Mutating a minibinder against mold-specific m46 protein

Our target is the mold-specific m46 protein from the leotiomyceta fungi. The site we are looking at is a patch of strands and loops, with a little helix at one edge.

Here is the target sequence: MRLRDLTALLLLAPSSAHTSSVQAREAIPAELSARACTYNGCQCVSGLAQGVYCGNCVVGAGTYAIKTKRVRTHAFECSPGGGCCSYRAASDCGTSRARCRSGSAN

And here is our starting binder, 72 residues with three helices: QLSKATLRFRLRENAKYLIRRERQGKSVRKNPTDRDYARMVLADARQLEAAMGGKLSKRDRDLRRQVAAFLQ

Every structure and outcome here comes from a computer prediction, not a laboratory measurement.

At the outset, the binder's Ser3 hydrogen bonds to the target backbone, its first helix lies across the site from target Ala36 to Gly81, and its second helix meets target Gln50 and Pro80. Each mutant adds two mutations to the best design so far, the working design, and is compared with it, so neither mutation is tested alone. Mutated residues always belong to the binder, and the partners they touch to the target.

We begin with Tyr37 to Leu and Met40 to Asn, in the second helix. Both original residues rest against Gln50, and the tyrosine also touches Pro80 and hydrogen bonds to the Gln50 backbone. With these applied, predicted binding is about the same, and we keep the starting design. Leu37 retains only Pro80, Asn40 has no lasting partner, and binder Tyr17 leaves Pro80. A new salt bridge from binder Arg10 to Glu77 may offset those losses.

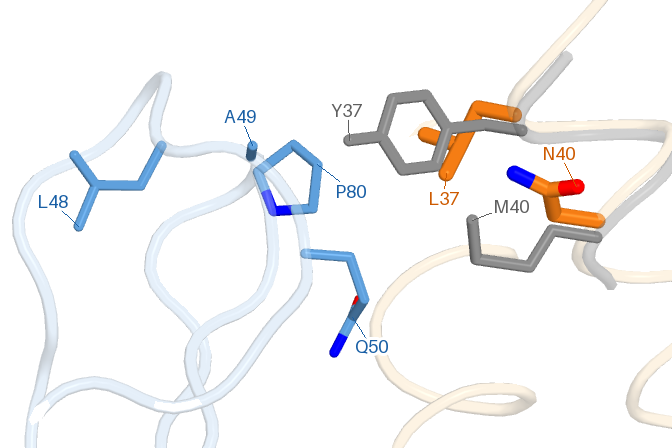
Tyr37 to Leu and Met40 to Asn near target Gln50 and Pro80, with old side chains gray, new ones orange and target residues blue. Throughout, dashed lines are the polar contacts of just the one model drawn; the text counts only contacts that most of the models share.

Next come Ser3 to Asn and Thr6 to Arg. Ser3, in the opening loop, bonds to the backbones of Ser33 and Arg35, while Thr6, in the first helix, only grazes Arg35 through Cys37, Glu77 and Tyr87. The computed outcome is a decline in binding. Arg6 reaches Glu26, Ile28 and Tyr87 and pairs with Glu77, but Asn3 loses Arg35 and the binder shifts. The new contacts apparently do not repay that disturbance.

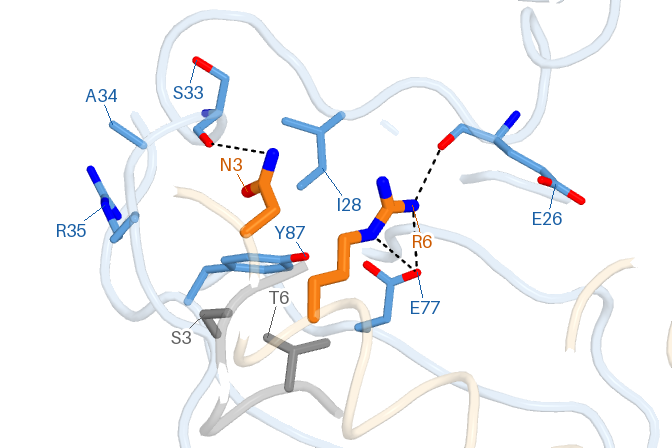
Ser3 to Asn and Thr6 to Arg, with target Glu26, Ser33, Arg35, Glu77 and Tyr87.

Now take Glu13 to Asn and Leu63 to Ala. Glu13 lies against Gly83 from the first helix, and Leu63, in the third, has no regular partner. If these changes are made, binding is expected to be far poorer. Asn13 only brushes Ser79 and Gly83, and binder Phe9 loses Tyr39. Shorter reach or lost charge could be responsible, as could a loosened fold around Ala63.

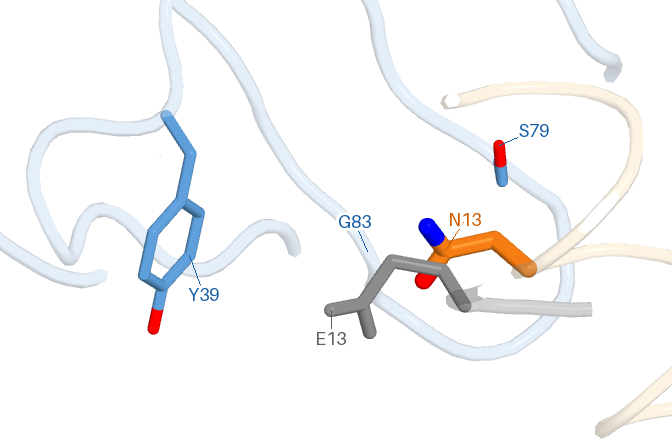
Glu13 to Asn, with target Tyr39, Ser79 and Gly83.

Thr6 to Lys with Asn14 to Leu replaces the lightly engaged threonine and a first-helix asparagine that hydrogen bonds to Gln50. This mutant is modelled as a weaker binder than the working design. Lys6 bonds to Tyr87 and Leu14 leans on Gln50 and Pro80, while binder Tyr17 loses Gly81. Leucine's side chain cannot hydrogen bond, and its packing may be a poor substitute.

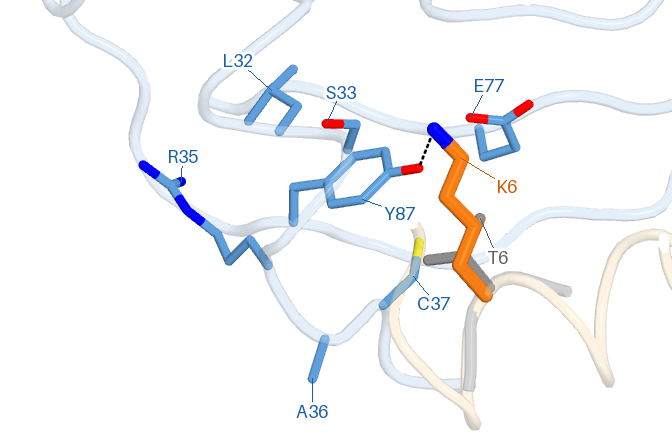
Thr6 to Lys, with target Arg35, Cys37, Glu77 and Tyr87.

Consider Arg10 to His together with Asn14 to Leu. These positions are a helical turn apart, and both original residues contact Gln50. With the pair applied, predicted binding is greatly reduced. The binder cannot be placed reliably, so we have no new contacts to read. Disturbing two partners of Gln50 at once is a plausible cause.

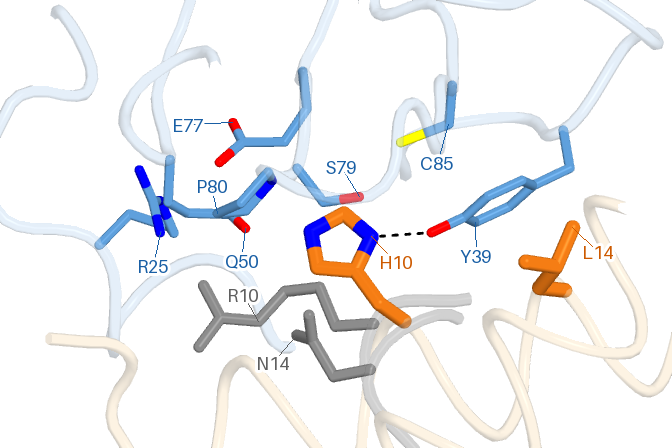
Arg10 to His and Asn14 to Leu, with target Gln50, Glu77 and Pro80.

We turn to Thr6 to Lys and Tyr37 to Gln. The threonine sits lightly near Tyr87, and the tyrosine covers Gln50 and Pro80. The computed result is a steep decline, with no trustworthy arrangement of the complex. Lys6 fares less badly in its other pairing, which hints that polar glutamine is a poor replacement for a ring beside Pro80.

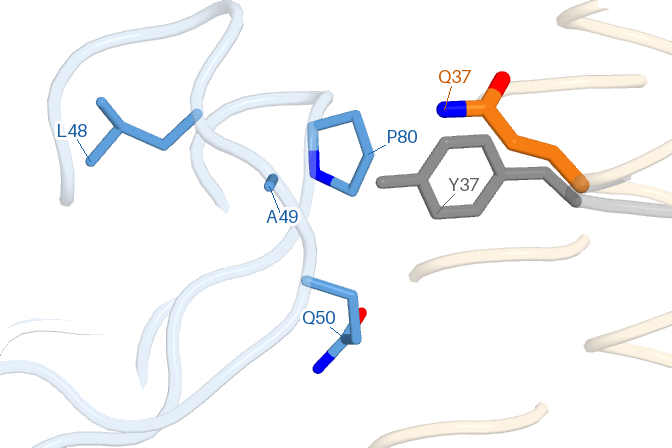
Tyr37 to Gln, overlaid on the earlier design's pose, with target Gln50 and Pro80.

At those same positions, facing Tyr87 and the Gln50 and Pro80 patch, we try Thr6 to Ile and Tyr37 to Met. If we make these changes, binding is expected to be much poorer. The binder's placement is again uncertain, so contacts offer no explanation, but hydrophobic character alone seems insufficient here.

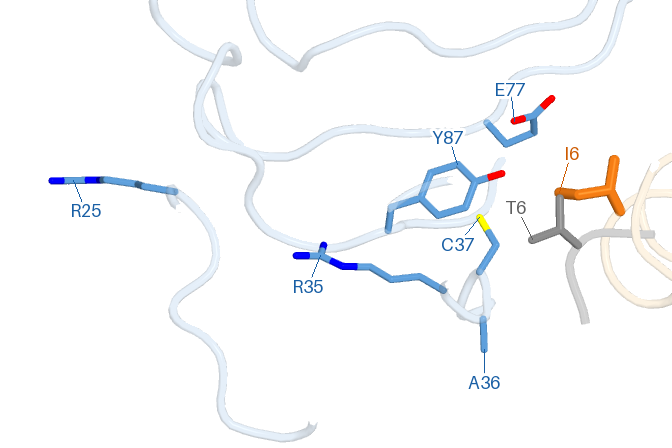
Thr6 to Ile, with target Arg35, Cys37, Glu77 and Tyr87.

Asn14 to His with Val41 to Ala changes a hydrogen bond partner of Gln50 and a second-helix residue with no consistent target contact. This mutant is predicted to be a far weaker binder, and no dependable complex emerges. Histidine's ring may fit badly where the small amide sits, or trimming the valine may loosen the helical bundle.

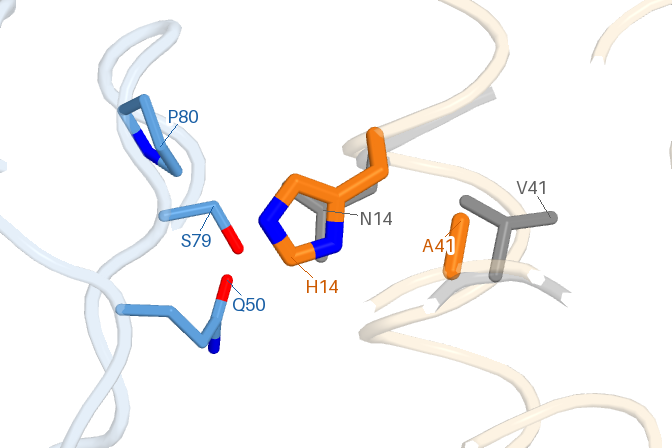
Asn14 to His and Val41 to Ala, with target Gln50, Ser79 and Pro80.

Now to the ends of the chain, with Leu2 to Lys and Phe70 to Leu. Leu2 just brushes Ser33, and Phe70, in the third helix, has no regular partner. With these applied, predicted binding is enhanced, and this becomes the working design. Lys2 only skims Glu26 and Ser33, and Leu70 stays unengaged. Elsewhere, though, binder Ser3 settles against Ala34, Thr6 hydrogen bonds to Tyr87, and Arg10 forms a salt bridge with Glu77. The benefit looks indirect, perhaps from better seating of the first helix.

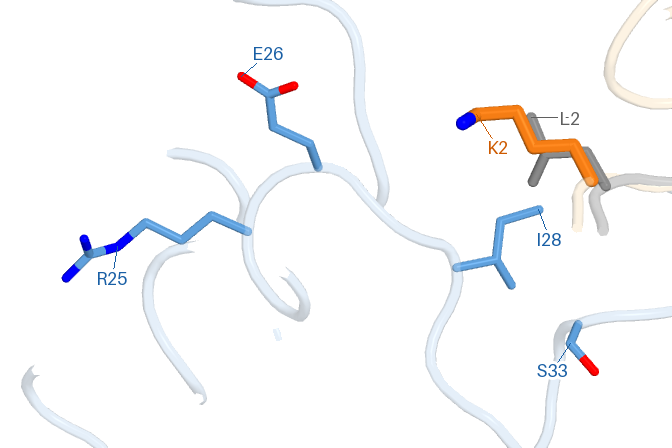
Leu2 to Lys, with target Glu26, Ile28 and Ser33.

From there we make Glu13 to Leu and Arg20 to Lys, both in the first helix. In this design Glu13 hydrogen bonds to Tyr39 as well as touching Gly83, while Arg20 hardly reaches Gly81. The modelled outcome is a large decline, leaving the binder's position unresolved. Lysine preserves arginine's charge, so suspicion falls more on losing the glutamate's carboxylate.

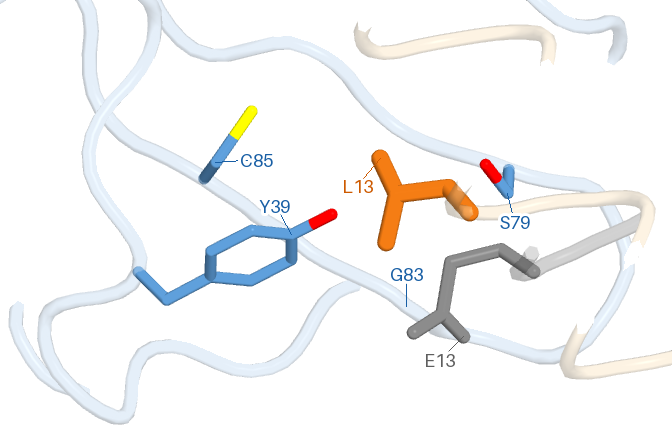
Glu13 to Leu, with target Tyr39, Ser79 and Gly83.

In the second helix, we pair Pro32 to Ala with Tyr37 to Leu. Pro32 has no lasting target contact, while Tyr37 bonds to the Gln50 backbone and lies against Gln50 and Pro80. If these are made, binding is expected to be better, and we carry both forward. Leu37 keeps only Pro80, a natural nonpolar partner, and binder Ser3 loses Ala34. Contacts do not explain the gain. Ala32 stays off the target but might alter how its helix begins.

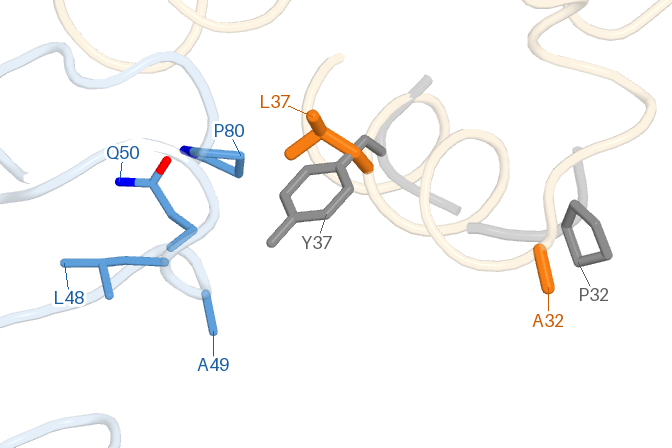
Pro32 to Ala and Tyr37 to Leu, with target Gln50 and Pro80.

Thr6 to Ser with Asn14 to Leu changes the residues that now hydrogen bond to Tyr87 and Gln50, respectively. This mutant is computed to be a much weaker binder than the working design. Ser6 bonds instead to the backbones of Arg35 and Cys37, and Leu14 rests on Gln50 and Pro80. Binder Arg10 loses its salt bridge and Leu37 loses Pro80, suggesting that the disruption spreads to both helices.

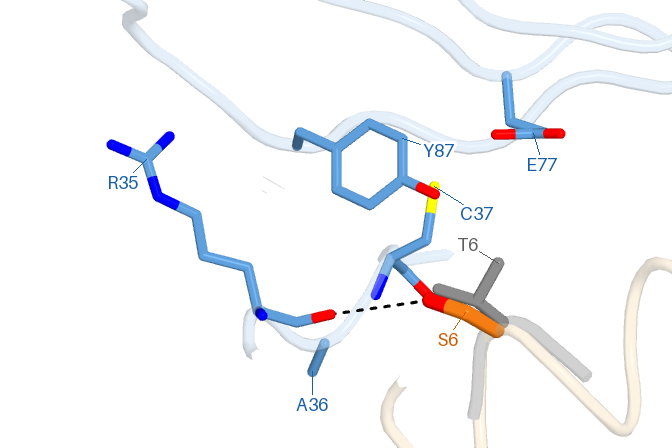
Thr6 to Ser, with target Arg35, Cys37 and Tyr87.

Next are Phe9 to Ile and Asn14 to Leu. The phenylalanine ring extends from the first helix over Glu77, Gly83, Cys84 and Cys85, while Asn14 bonds to Gln50. With both applied, predicted binding is sharply reduced, and no reliable geometry remains. A smaller, branched side chain probably cannot cover those strands as a flat ring does, though Leu14 may account for much of the loss.

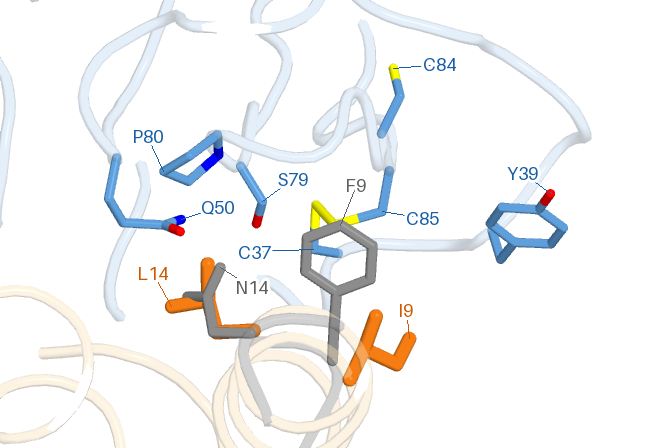
Phe9 to Ile and Asn14 to Leu, overlaid on the earlier design's pose, with target Gln50, Cys84 and Cys85.

Then we have Glu13 to Tyr and Leu37 to Met, replacing residues that touch Gly83 and Pro80, respectively. The computed outcome is a large drop in binding. Yet Tyr13 meets Ser79 and bonds to the backbones of Gly81 and Gly83, Met37 keeps Pro80, and binder Asn14 gains a bond to Ser79. These contacts do not account for the result, so a busier interface need not be a more favorable one.

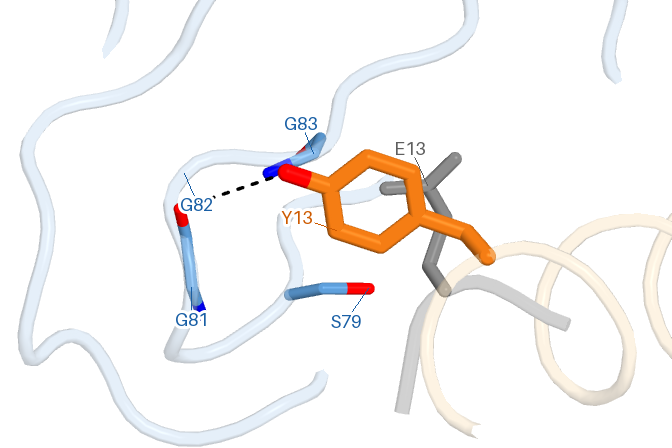
Glu13 to Tyr, with target Ser79, Gly81 and Gly83.

Take Leu37 back to Tyr, together with Met40 to Gln. The leucine rests on Pro80 and the methionine on Gln50. If we do this, binding is expected to be far poorer. Tyr37 recovers its original contacts, but Gln40 scarcely reaches Gln50. Lost methionine packing may contribute, although the earlier tolerance of Asn40 alongside Leu37 suggests that context matters.

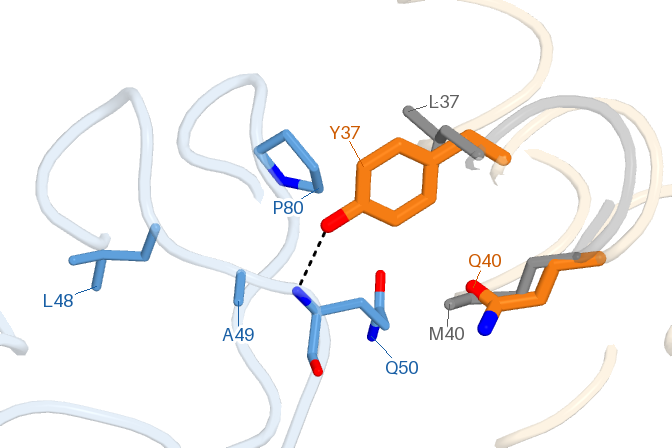
Leu37 to Tyr and Met40 to Gln, with target Gln50 and Pro80.

Ile19 to Ala and Thr33 to Lys fall in the first and second helices, where neither original residue consistently meets the target. This mutant is predicted to be a stronger binder, and it becomes the working design. Neither new residue engages the target either, so contacts give no reason. An effect on the binder's own fold is possible, since alanine and lysine generally suit helices better than isoleucine and threonine do.

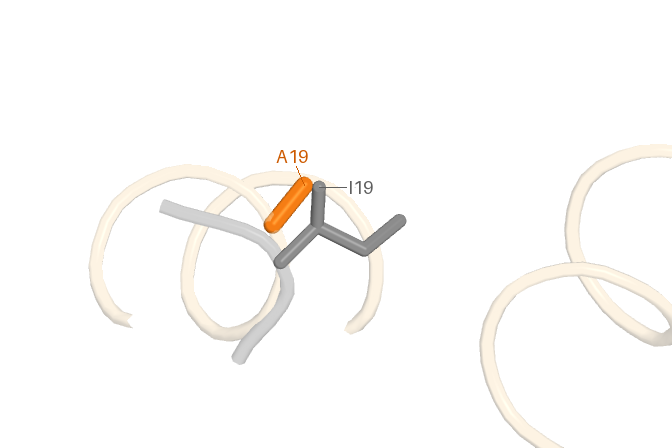
Ile19 to Ala, with no target residue near enough to draw.

Now consider Thr6 to Val and Leu37 to Tyr. Thr6 lies against Glu77 and bonds to Tyr87, and Leu37 touches Pro80. With these applied, modelled binding is reduced. Val6 contacts Cys37 and Tyr87, Tyr37 regains the Gln50 backbone, and binder Ser3 loses its backbone bond to Ser33. Valine has threonine's shape without its hydroxyl, so the missing hydrogen bonds at that end are a plausible cost.

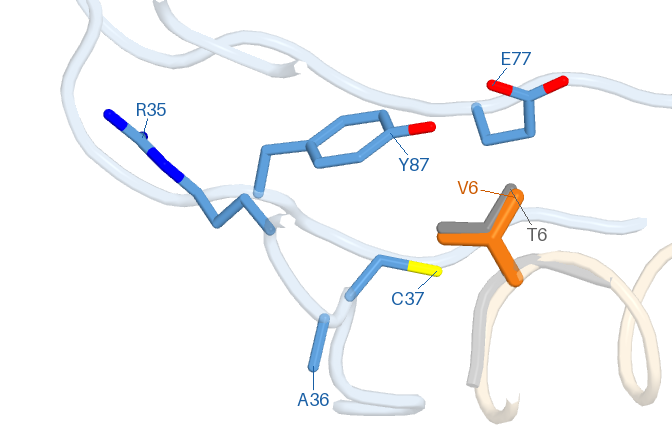
Thr6 to Val, with target Cys37, Glu77 and Tyr87.

We move to Phe9 to Lys and Arg10 to His. Phe9 covers Glu77 and Gly83 through Cys85, while Arg10 touches Gln50 and pairs with Glu77. The predicted outcome is a severe decline, without a credible placement for the binder. Lysine offers no flat ring and histidine is short and mostly neutral, so both the packing and the salt bridge probably suffer.

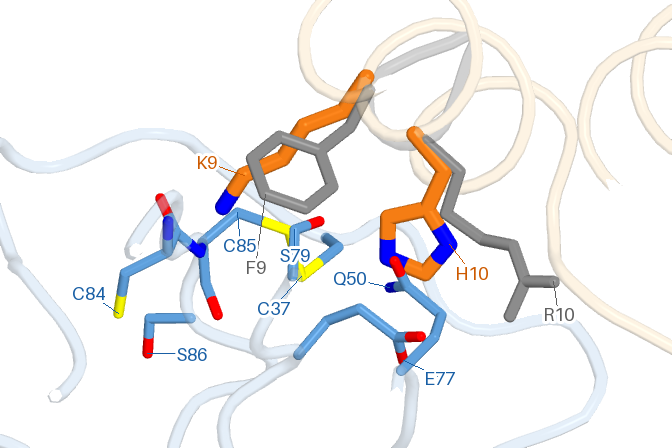
Phe9 to Lys and Arg10 to His, overlaid on the earlier design's pose, with target Gln50, Glu77 and Cys85.

The best design overall therefore carries Leu2 to Lys, Ile19 to Ala, Pro32 to Ala, Thr33 to Lys, Tyr37 to Leu and Phe70 to Leu. It is predicted to bind far better than the starting design, with a confidently modelled interface.

Here is its sequence: QKSKATLRFRLRENAKYLARRERQGKSVRKNAKDRDLARMVLADARQLEAAMGGKLSKRDRDLRRQVAALLQ

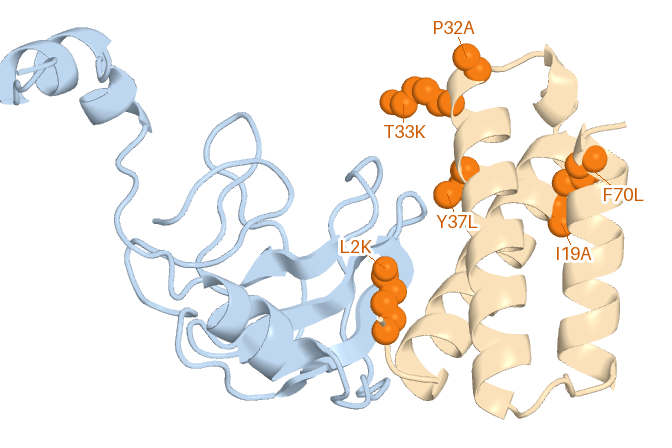
The whole final complex, with the target pale blue, the binder pale orange and side chains that differ from the start as orange spheres.

So what does this target want? The predictions favor a binder whose opening loop and first helix carry most of the interface. That means a small Ser3 bonding to the backbones of Ser33 and Arg35, Ala5 against Ala36, and the hydroxyl of Thr6 at Tyr87. It means an aromatic Phe9 over Gly83 through Cys85, a long, positive Arg10 at Glu77, an acidic Glu13 beside Gly83, and the amide of Asn14 at Gln50. Binder Tyr17, Leu37 and Met40 add packing against Gly81, Pro80 and Gln50, respectively.

The predictions discourage replacing binder positions 3, 6, 9, 10, 13 or 14, even when the substitute adds contacts, although each verdict rests on paired mutations. They favor keeping that face intact, placing leucine at position 37, and seeking gains among residues that touch the target little or not at all.